Designing a minibinder against a Streptacidiphilus P-II protein

The target is nitrogen regulatory protein P-II 1/P-II 2 from Streptacidiphilus, one of a family of signalling proteins that regulate nitrogen metabolism.

Target sequence: MKLITAVLPASGFERVHEALRTLGIPGVTVTTVFARGVGPAHDEVYRGTRRRVELQPAVRLDLVTPDADAPDIVHVIAVAGVRGSIWVTPVERVVRIRTREWGETAL

Starting binder, 72 residues: DGRRRLELELRSKDGSRAALLFEFRDKDGKRRYQVFLFDAEKNTFDAKEFDGSDGKDPEEVAKKLFEEFKKQ

Predicted structure:
Amino acid sequence: MKLITAVLPASGFERVHEALRTLGIPGVTVTTVFARGVGPAHDEVYRGTRRRVELQPAVRLDLVTPDADAPDIVHVIAVAGVRGSIWVTPVERVVRIRTREWGETAL
Amino acid sequence: DGRRRLELELRSKDGSRAALLFEFRDKDGKRRYQVFLFDAEKNTFDAKEFDGSDGKDPEEVAKKLFEEFKKQ
Repeated sequence: MKLITAVLPASGFERVHEALRTLGIPGVTVTTVFARGVGPAHDEVYRGTRRRVELQPAVRLDLVTPDADAPDIVHVIAVAGVRGSIWVTPVERVVRIRTREWGETAL
Repeated sequence: DGRRRLELELRSKDGSRAALLFEFRDKDGKRRYQVFLFDAEKNTFDAKEFDGSDGKDPEEVAKKLFEEFKKQ
């Protein structure tokens, strides 16, 4: 099992979400975040002083998938999102709370 | 339906539009295809599904769908 995590600018999230839904991905967790490096930094003027604003609003998504599916899902997210970062983490165990199923059947 | 496998990626020259071709088996075991179509400038996503039983080369179908999508 793999955990796929992506941090994307908001402009790319809808395309990614629709693509994942159309692939039949059963569960996606979405979190609003601030991130450095997901969009252009900008300057603000505050009381006559220029400041660099580097943290930008972004969207983080998380999903768990069988190992065999992970490369194609990463590719879909990369193409649909255009910008952002994706990383993959091994998952030791997945359990569906309602049924106590674990592994791929928990998904 | 079975697992979707990525077969082909197409990109426009400027990179703003892309297509992904998937192959999978439906619940009856028949080979099927799906093309995802992305436009980052218009912020659009579309998907087209077709089967492999008509004898057409699925990559050529995907290329035609992508060319049509790019003209919209």

The site is mostly helical, spanning target S11 to G24 and A68 to V82. Its nonpolar residues, including A19, L23, V76, V79 and A80, are bordered by polar and charged ones such as R15, T22, D69, D72 and H75. The binder meets it with four strands and their loops.

All structures and binding changes here are a computational model's predictions, not observations. Each candidate makes one mutation in the binder and is compared with the baseline, the best design so far.

Candidate 1. With N43E, in strand 4, the modelled interaction gets weaker. The asparagine donates or accepts hydrogen bonds through its amide, and here it bonds to target R15. Glutamate looks like a natural partner for arginine, yet it only grazes target R15 and S11. It may be too long to line up properly.

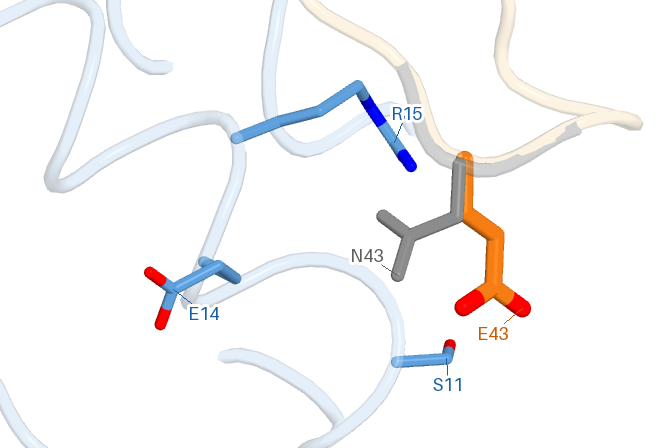
Close-up of N43E near target S11, E14 and R15, with the old side chain gray, the new one orange and target residues blue. Here and below, any dashes link polar atoms that lie close in one sampled model; only those that persist from model to model count as bonds in the text.

Candidate 2. F45Y, also in strand 4, makes predicted affinity much lower. Phenylalanine lies across target E18, A19 and T22, whereas tyrosine keeps only E18. The added hydroxyl probably cannot be accommodated and displaces the ring. A new hydrogen bond from binder R4 to the backbone of target L23 does not compensate.

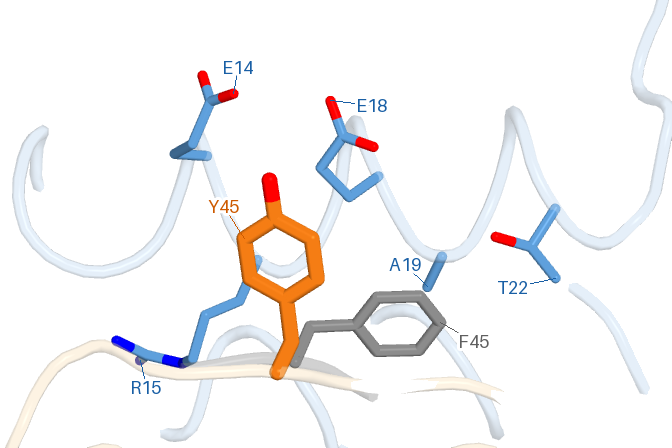
F45Y beside target R15, E18, A19 and T22.

Candidate 3. L6Y, in strand 1, comes out behind in the prediction. Tyrosine still touches target H75, but this position's backbone hydrogen bond to target D72 disappears, and binder R3, E9 and F22 lose packing too. The bulkier ring seems to shift this edge of the binder.

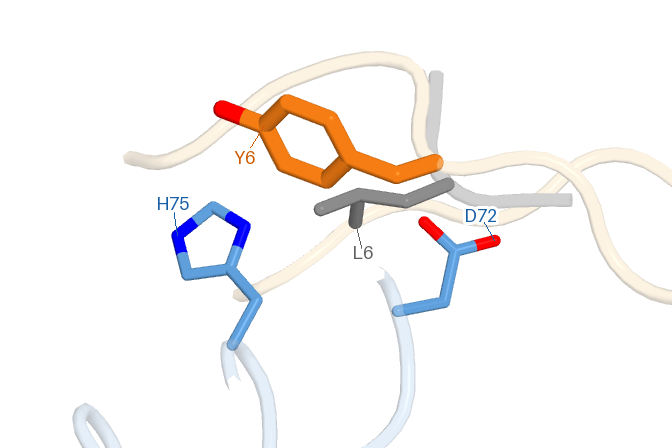
L6Y with target D72 and H75.

Candidate 4. E9F, further along strand 1, is far less likely to bind, by the model. Glutamate rests against target H75 and hydrogen-bonds to it, a bond that phenylalanine's side chain cannot make. The mutant cannot be placed reliably on the target, so its contacts are unknown.

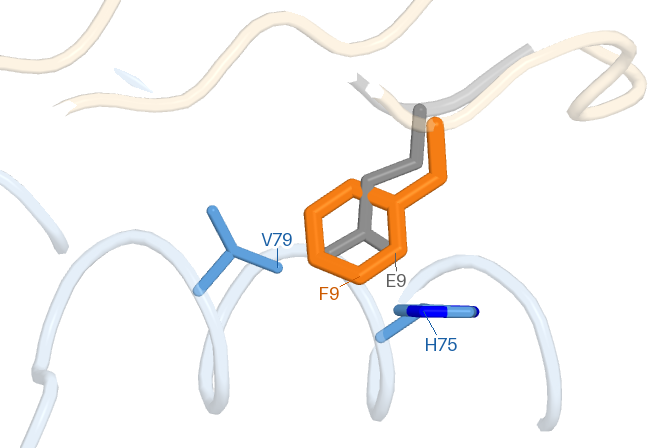
E9F with target H75 and V79.

Candidate 5. For L20I, in strand 2, predicted affinity is lower. Both isomers contact target V76 and V79. Elsewhere, binder E9 loses its packing against target H75 while binder R4 and F36 gain contacts, so there is no clear explanation. Isoleucine branches closer to the backbone and may fit less comfortably.

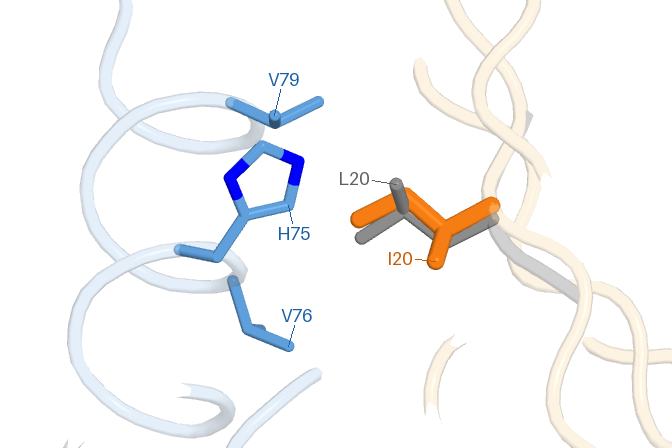
L20I facing target H75, V76 and V79.

Candidate 6. Q34N, in strand 3, leaves the prediction about level. Glutamine only brushes target T22, and the shorter asparagine has no lasting contact, so there is apparently little to lose. The baseline stays.

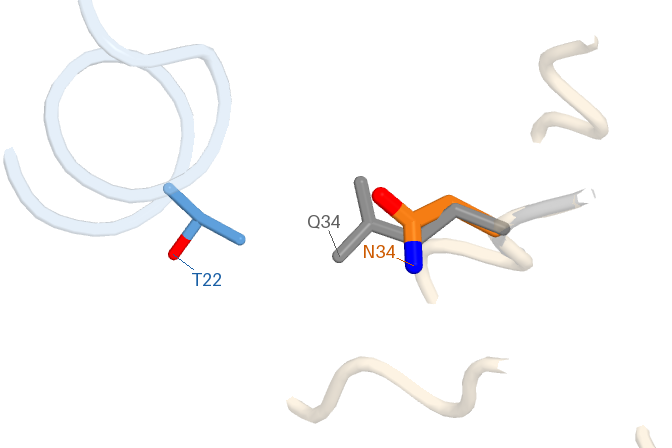
Q34N near target T22.

Candidate 7. With R4L, in the opening loop, the modelled interaction weakens. Arginine leans on target L23, but leucine sits against target D72. Binder R3 loses its salt bridge to target D69, and binder F22 loses target L23, although binder N43 gains a hydrogen bond to target E14. R4 may help position its neighbours.

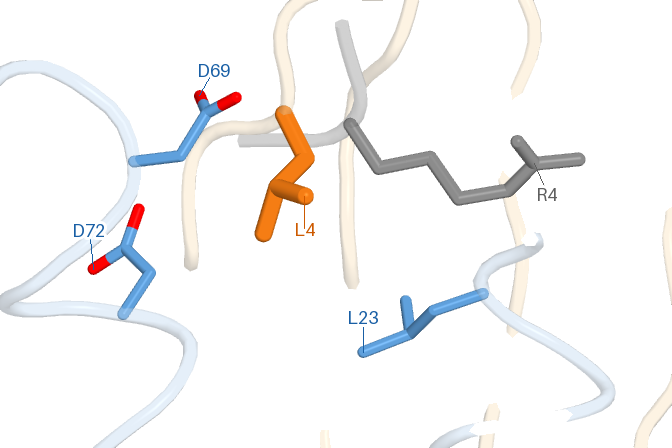
R4L with target L23, D69 and D72.

Candidate 8. F36Q, in strand 3, comes out ahead in the prediction. Phenylalanine covers target A19, T22 and L23. Glutamine still touches A19 and L23 and adds a hydrogen bond to the A19 backbone, while binder Q34 now rests on target T22 and bonds to its backbone. A slimmer, polar side chain plausibly lets the strand reach backbone groups that a ring cannot satisfy. F36Q joins the baseline.

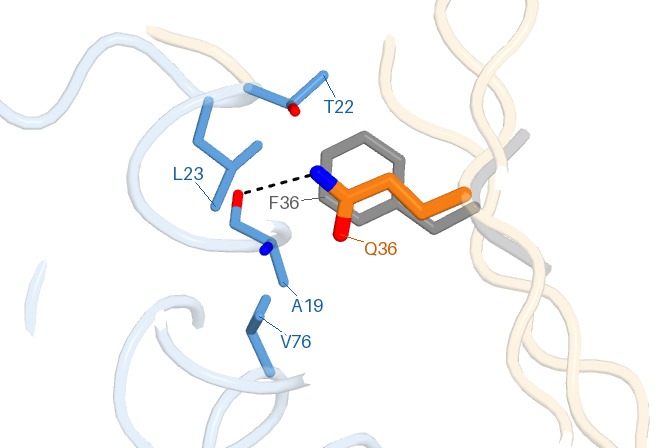
F36Q against target A19, T22, L23 and V76.

Candidate 9. R3M, in the opening loop, is less likely to bind, by the model. Methionine preserves the contact with target D69 but cannot form arginine's salt bridge to it. With no other contacts changing, the missing charge is the likely cause.

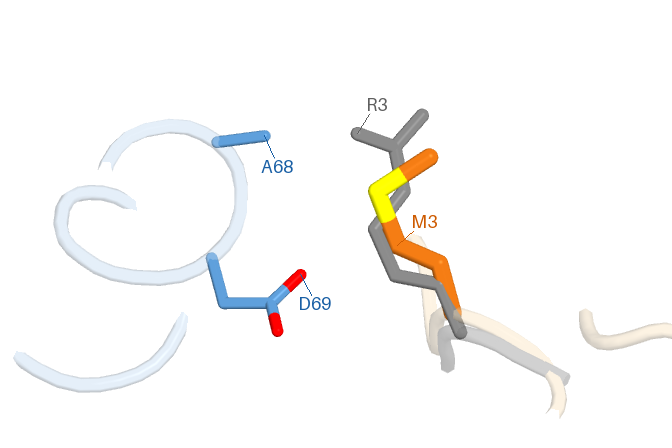
R3M beside target A68 and D69.

Candidate 10. R4P, next door, lowers predicted affinity. In this baseline, arginine both touches target L23 and hydrogen-bonds to its backbone. Proline keeps the touch, loses the bond and constrains the loop. Together with R4L, this suggests that the position favors a long, flexible polar side chain over a compact nonpolar one.

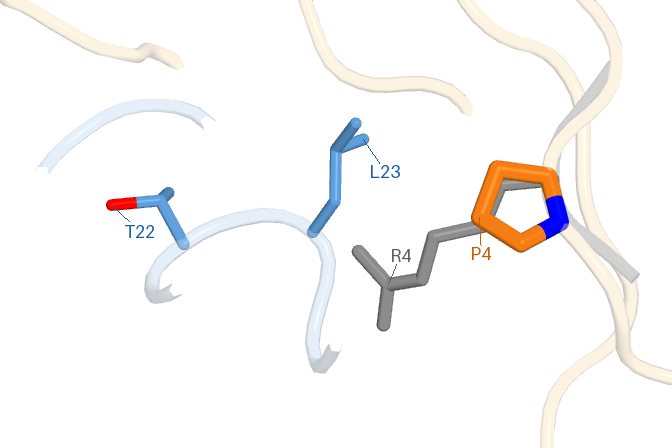
R4P with target T22 and L23.

Candidate 11. Q34L, in strand 3, makes no real difference to the prediction. Leucine gives up glutamine's hydrogen bond to the target T22 backbone and rests against target L23. Meanwhile, binder Q36 bonds to target T22 and binder A47 moves against it. The losses and gains appear to cancel, and Q34 stays.

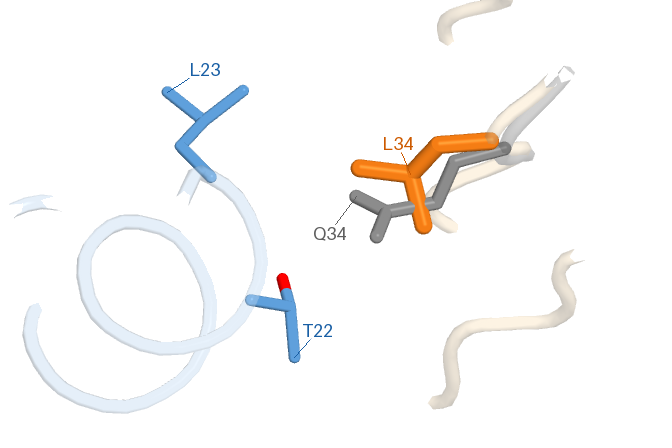
Q34L with target T22 and L23.

Candidate 12. With A40D, in the loop after strand 3, the modelled interaction gets stronger. Alanine hardly reaches target R15 or V82, whereas aspartate forms a salt bridge with R15 and sits against V82. Binder F38 now contacts target R15 too, the backbone of binder D39 bonds to it, and binder N43 switches from it to the target S11 backbone. The acid seems to hold the arginine where several residues can use it, which glutamate at position 43 does not achieve. A40D is carried forward alongside F36Q.

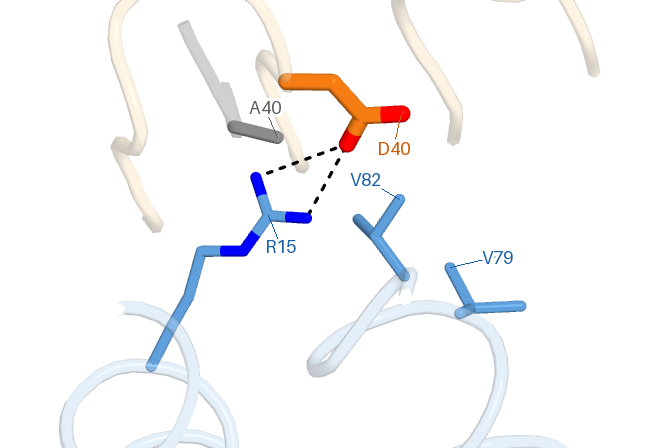
A40D with target R15, V79 and V82.

Candidate 13. R11V, in strand 1, falls behind in the prediction. Arginine only skims target V79, valine makes no persistent contact, and binder L20 gains contact with target H75. These small shifts do not explain the decline.

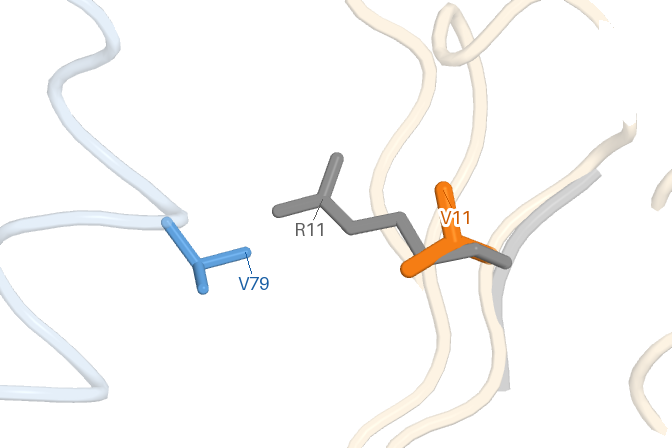
R11V near target V79.

Candidate 14. For R11K, predicted affinity is essentially unchanged, and R11 stays. The contacts shift just as they do with valine, so the difference probably lies elsewhere, perhaps in the length or positive charge that lysine shares with arginine.

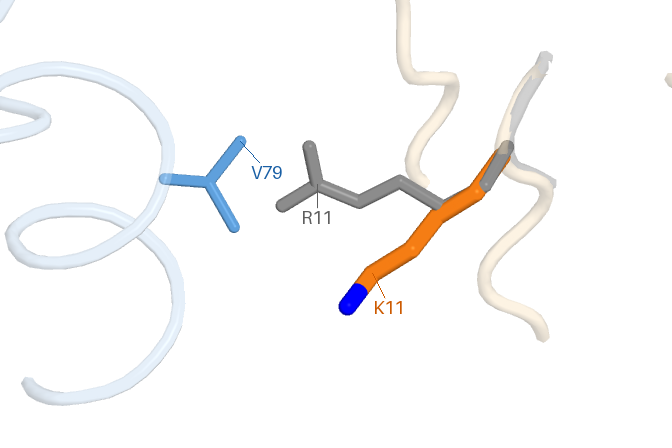
R11K near target V79.

Candidate 15. K56E, in a later loop, is about as likely to bind as the baseline, by the model. Neither side chain engages the target, which is consistent with the charge reversal mattering little. It is not kept.

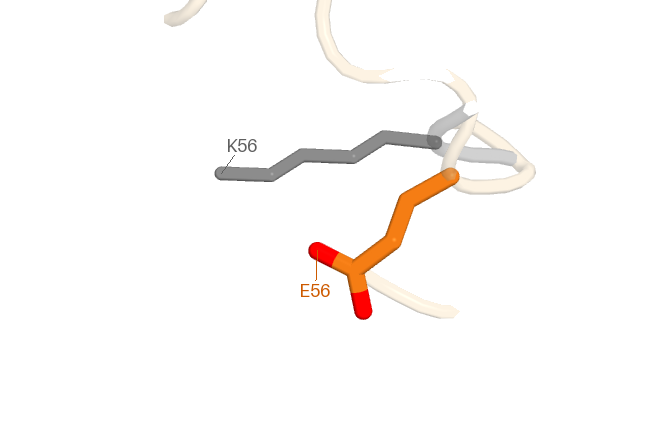
K56E, with no target residue close enough to be drawn.

Candidate 16. With L20A, in strand 2, the modelled interaction gets much weaker. Alanine is too short to reach target V76 and V79, presumably leaving a gap in the nonpolar core. Binder R3 also loses two features of the current baseline, a hydrogen bond to the target A68 backbone and a salt bridge to target D72. Given L20I, both size and shape seem to matter here.

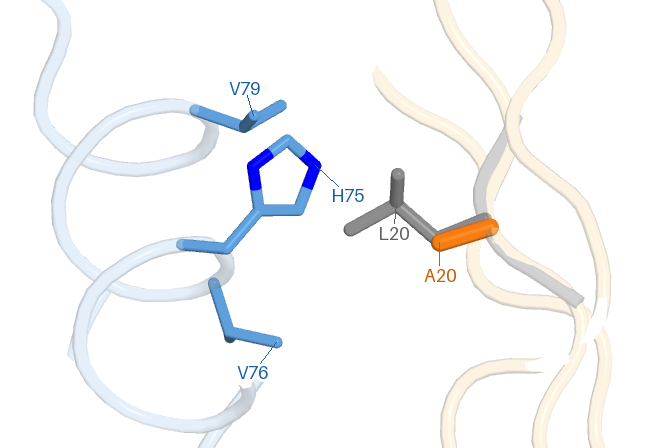
L20A facing target H75, V76 and V79.

Candidate 17. E9Y, in strand 1, comes out behind in the prediction. Tyrosine lies against target H75 and V79, but the hydrogen bond to H75 is gone, as are binder R3's links to target A68 and D72. With E9F, this suggests that an aromatic ring cannot replace glutamate's polar pairing.

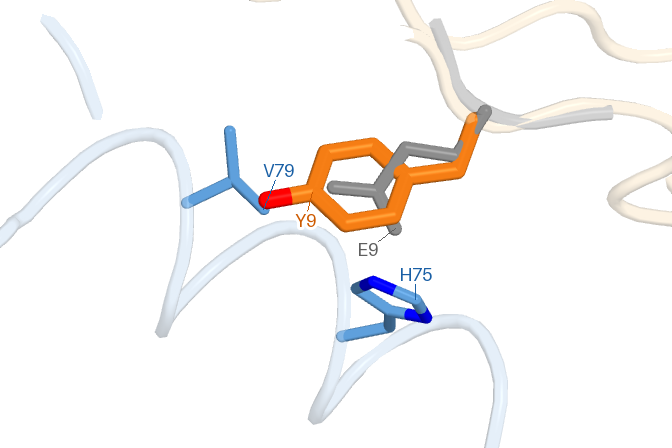
E9Y with target H75 and V79.

The best design overall is F36Q+A40D. It is predicted to bind more strongly than the start, and its interface is modelled with confidence.

Final sequence: DGRRRLELELRSKDGSRAALLFEFRDKDGKRRYQVQLFDDEKNTFDAKEFDGSDGKDPEEVAKKLFEEFKKQ

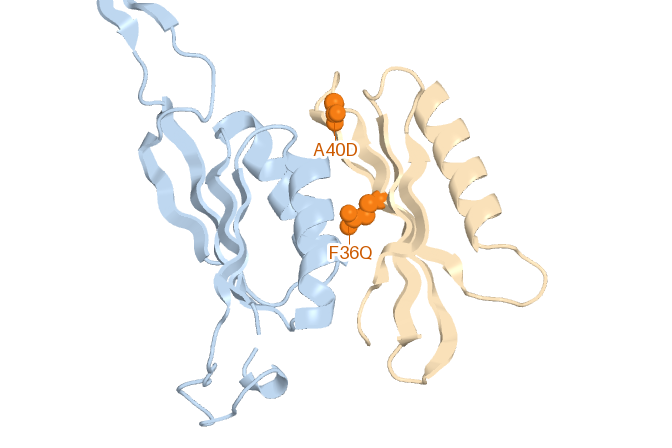
The whole final complex, with the target pale blue, the binder pale orange and the side chains that differ from the start as orange spheres.

For this target, the predictions favor a closely fitted nonpolar core with well-placed polar partners around it. The core uses leucine at binder position 20, over target V76 and V79, and phenylalanine at 45, over target E18, A19 and T22. Binder F22 and F38 complete it, though neither is varied here.

Around that core, the model prefers glutamine at binder position 36 for the target A19 backbone, aspartate at 40 for target R15, and glutamate at 9 for target H75. It also favors arginine at 3 for target D69 and D72, arginine at 4 for target L23, and leucine at 6, whose backbone bonds to target D72. Positions 34 and 56 tolerate the changes tried, and 11 accepts lysine.

The predictions argue against shrinking or reshaping L20, adding a hydroxyl at 45, putting aromatic rings at 6 or 9, making 3, 4 or 11 nonpolar, and placing glutamate at 43. An opposite charge nearby appears to help only when its position lets it form the pair.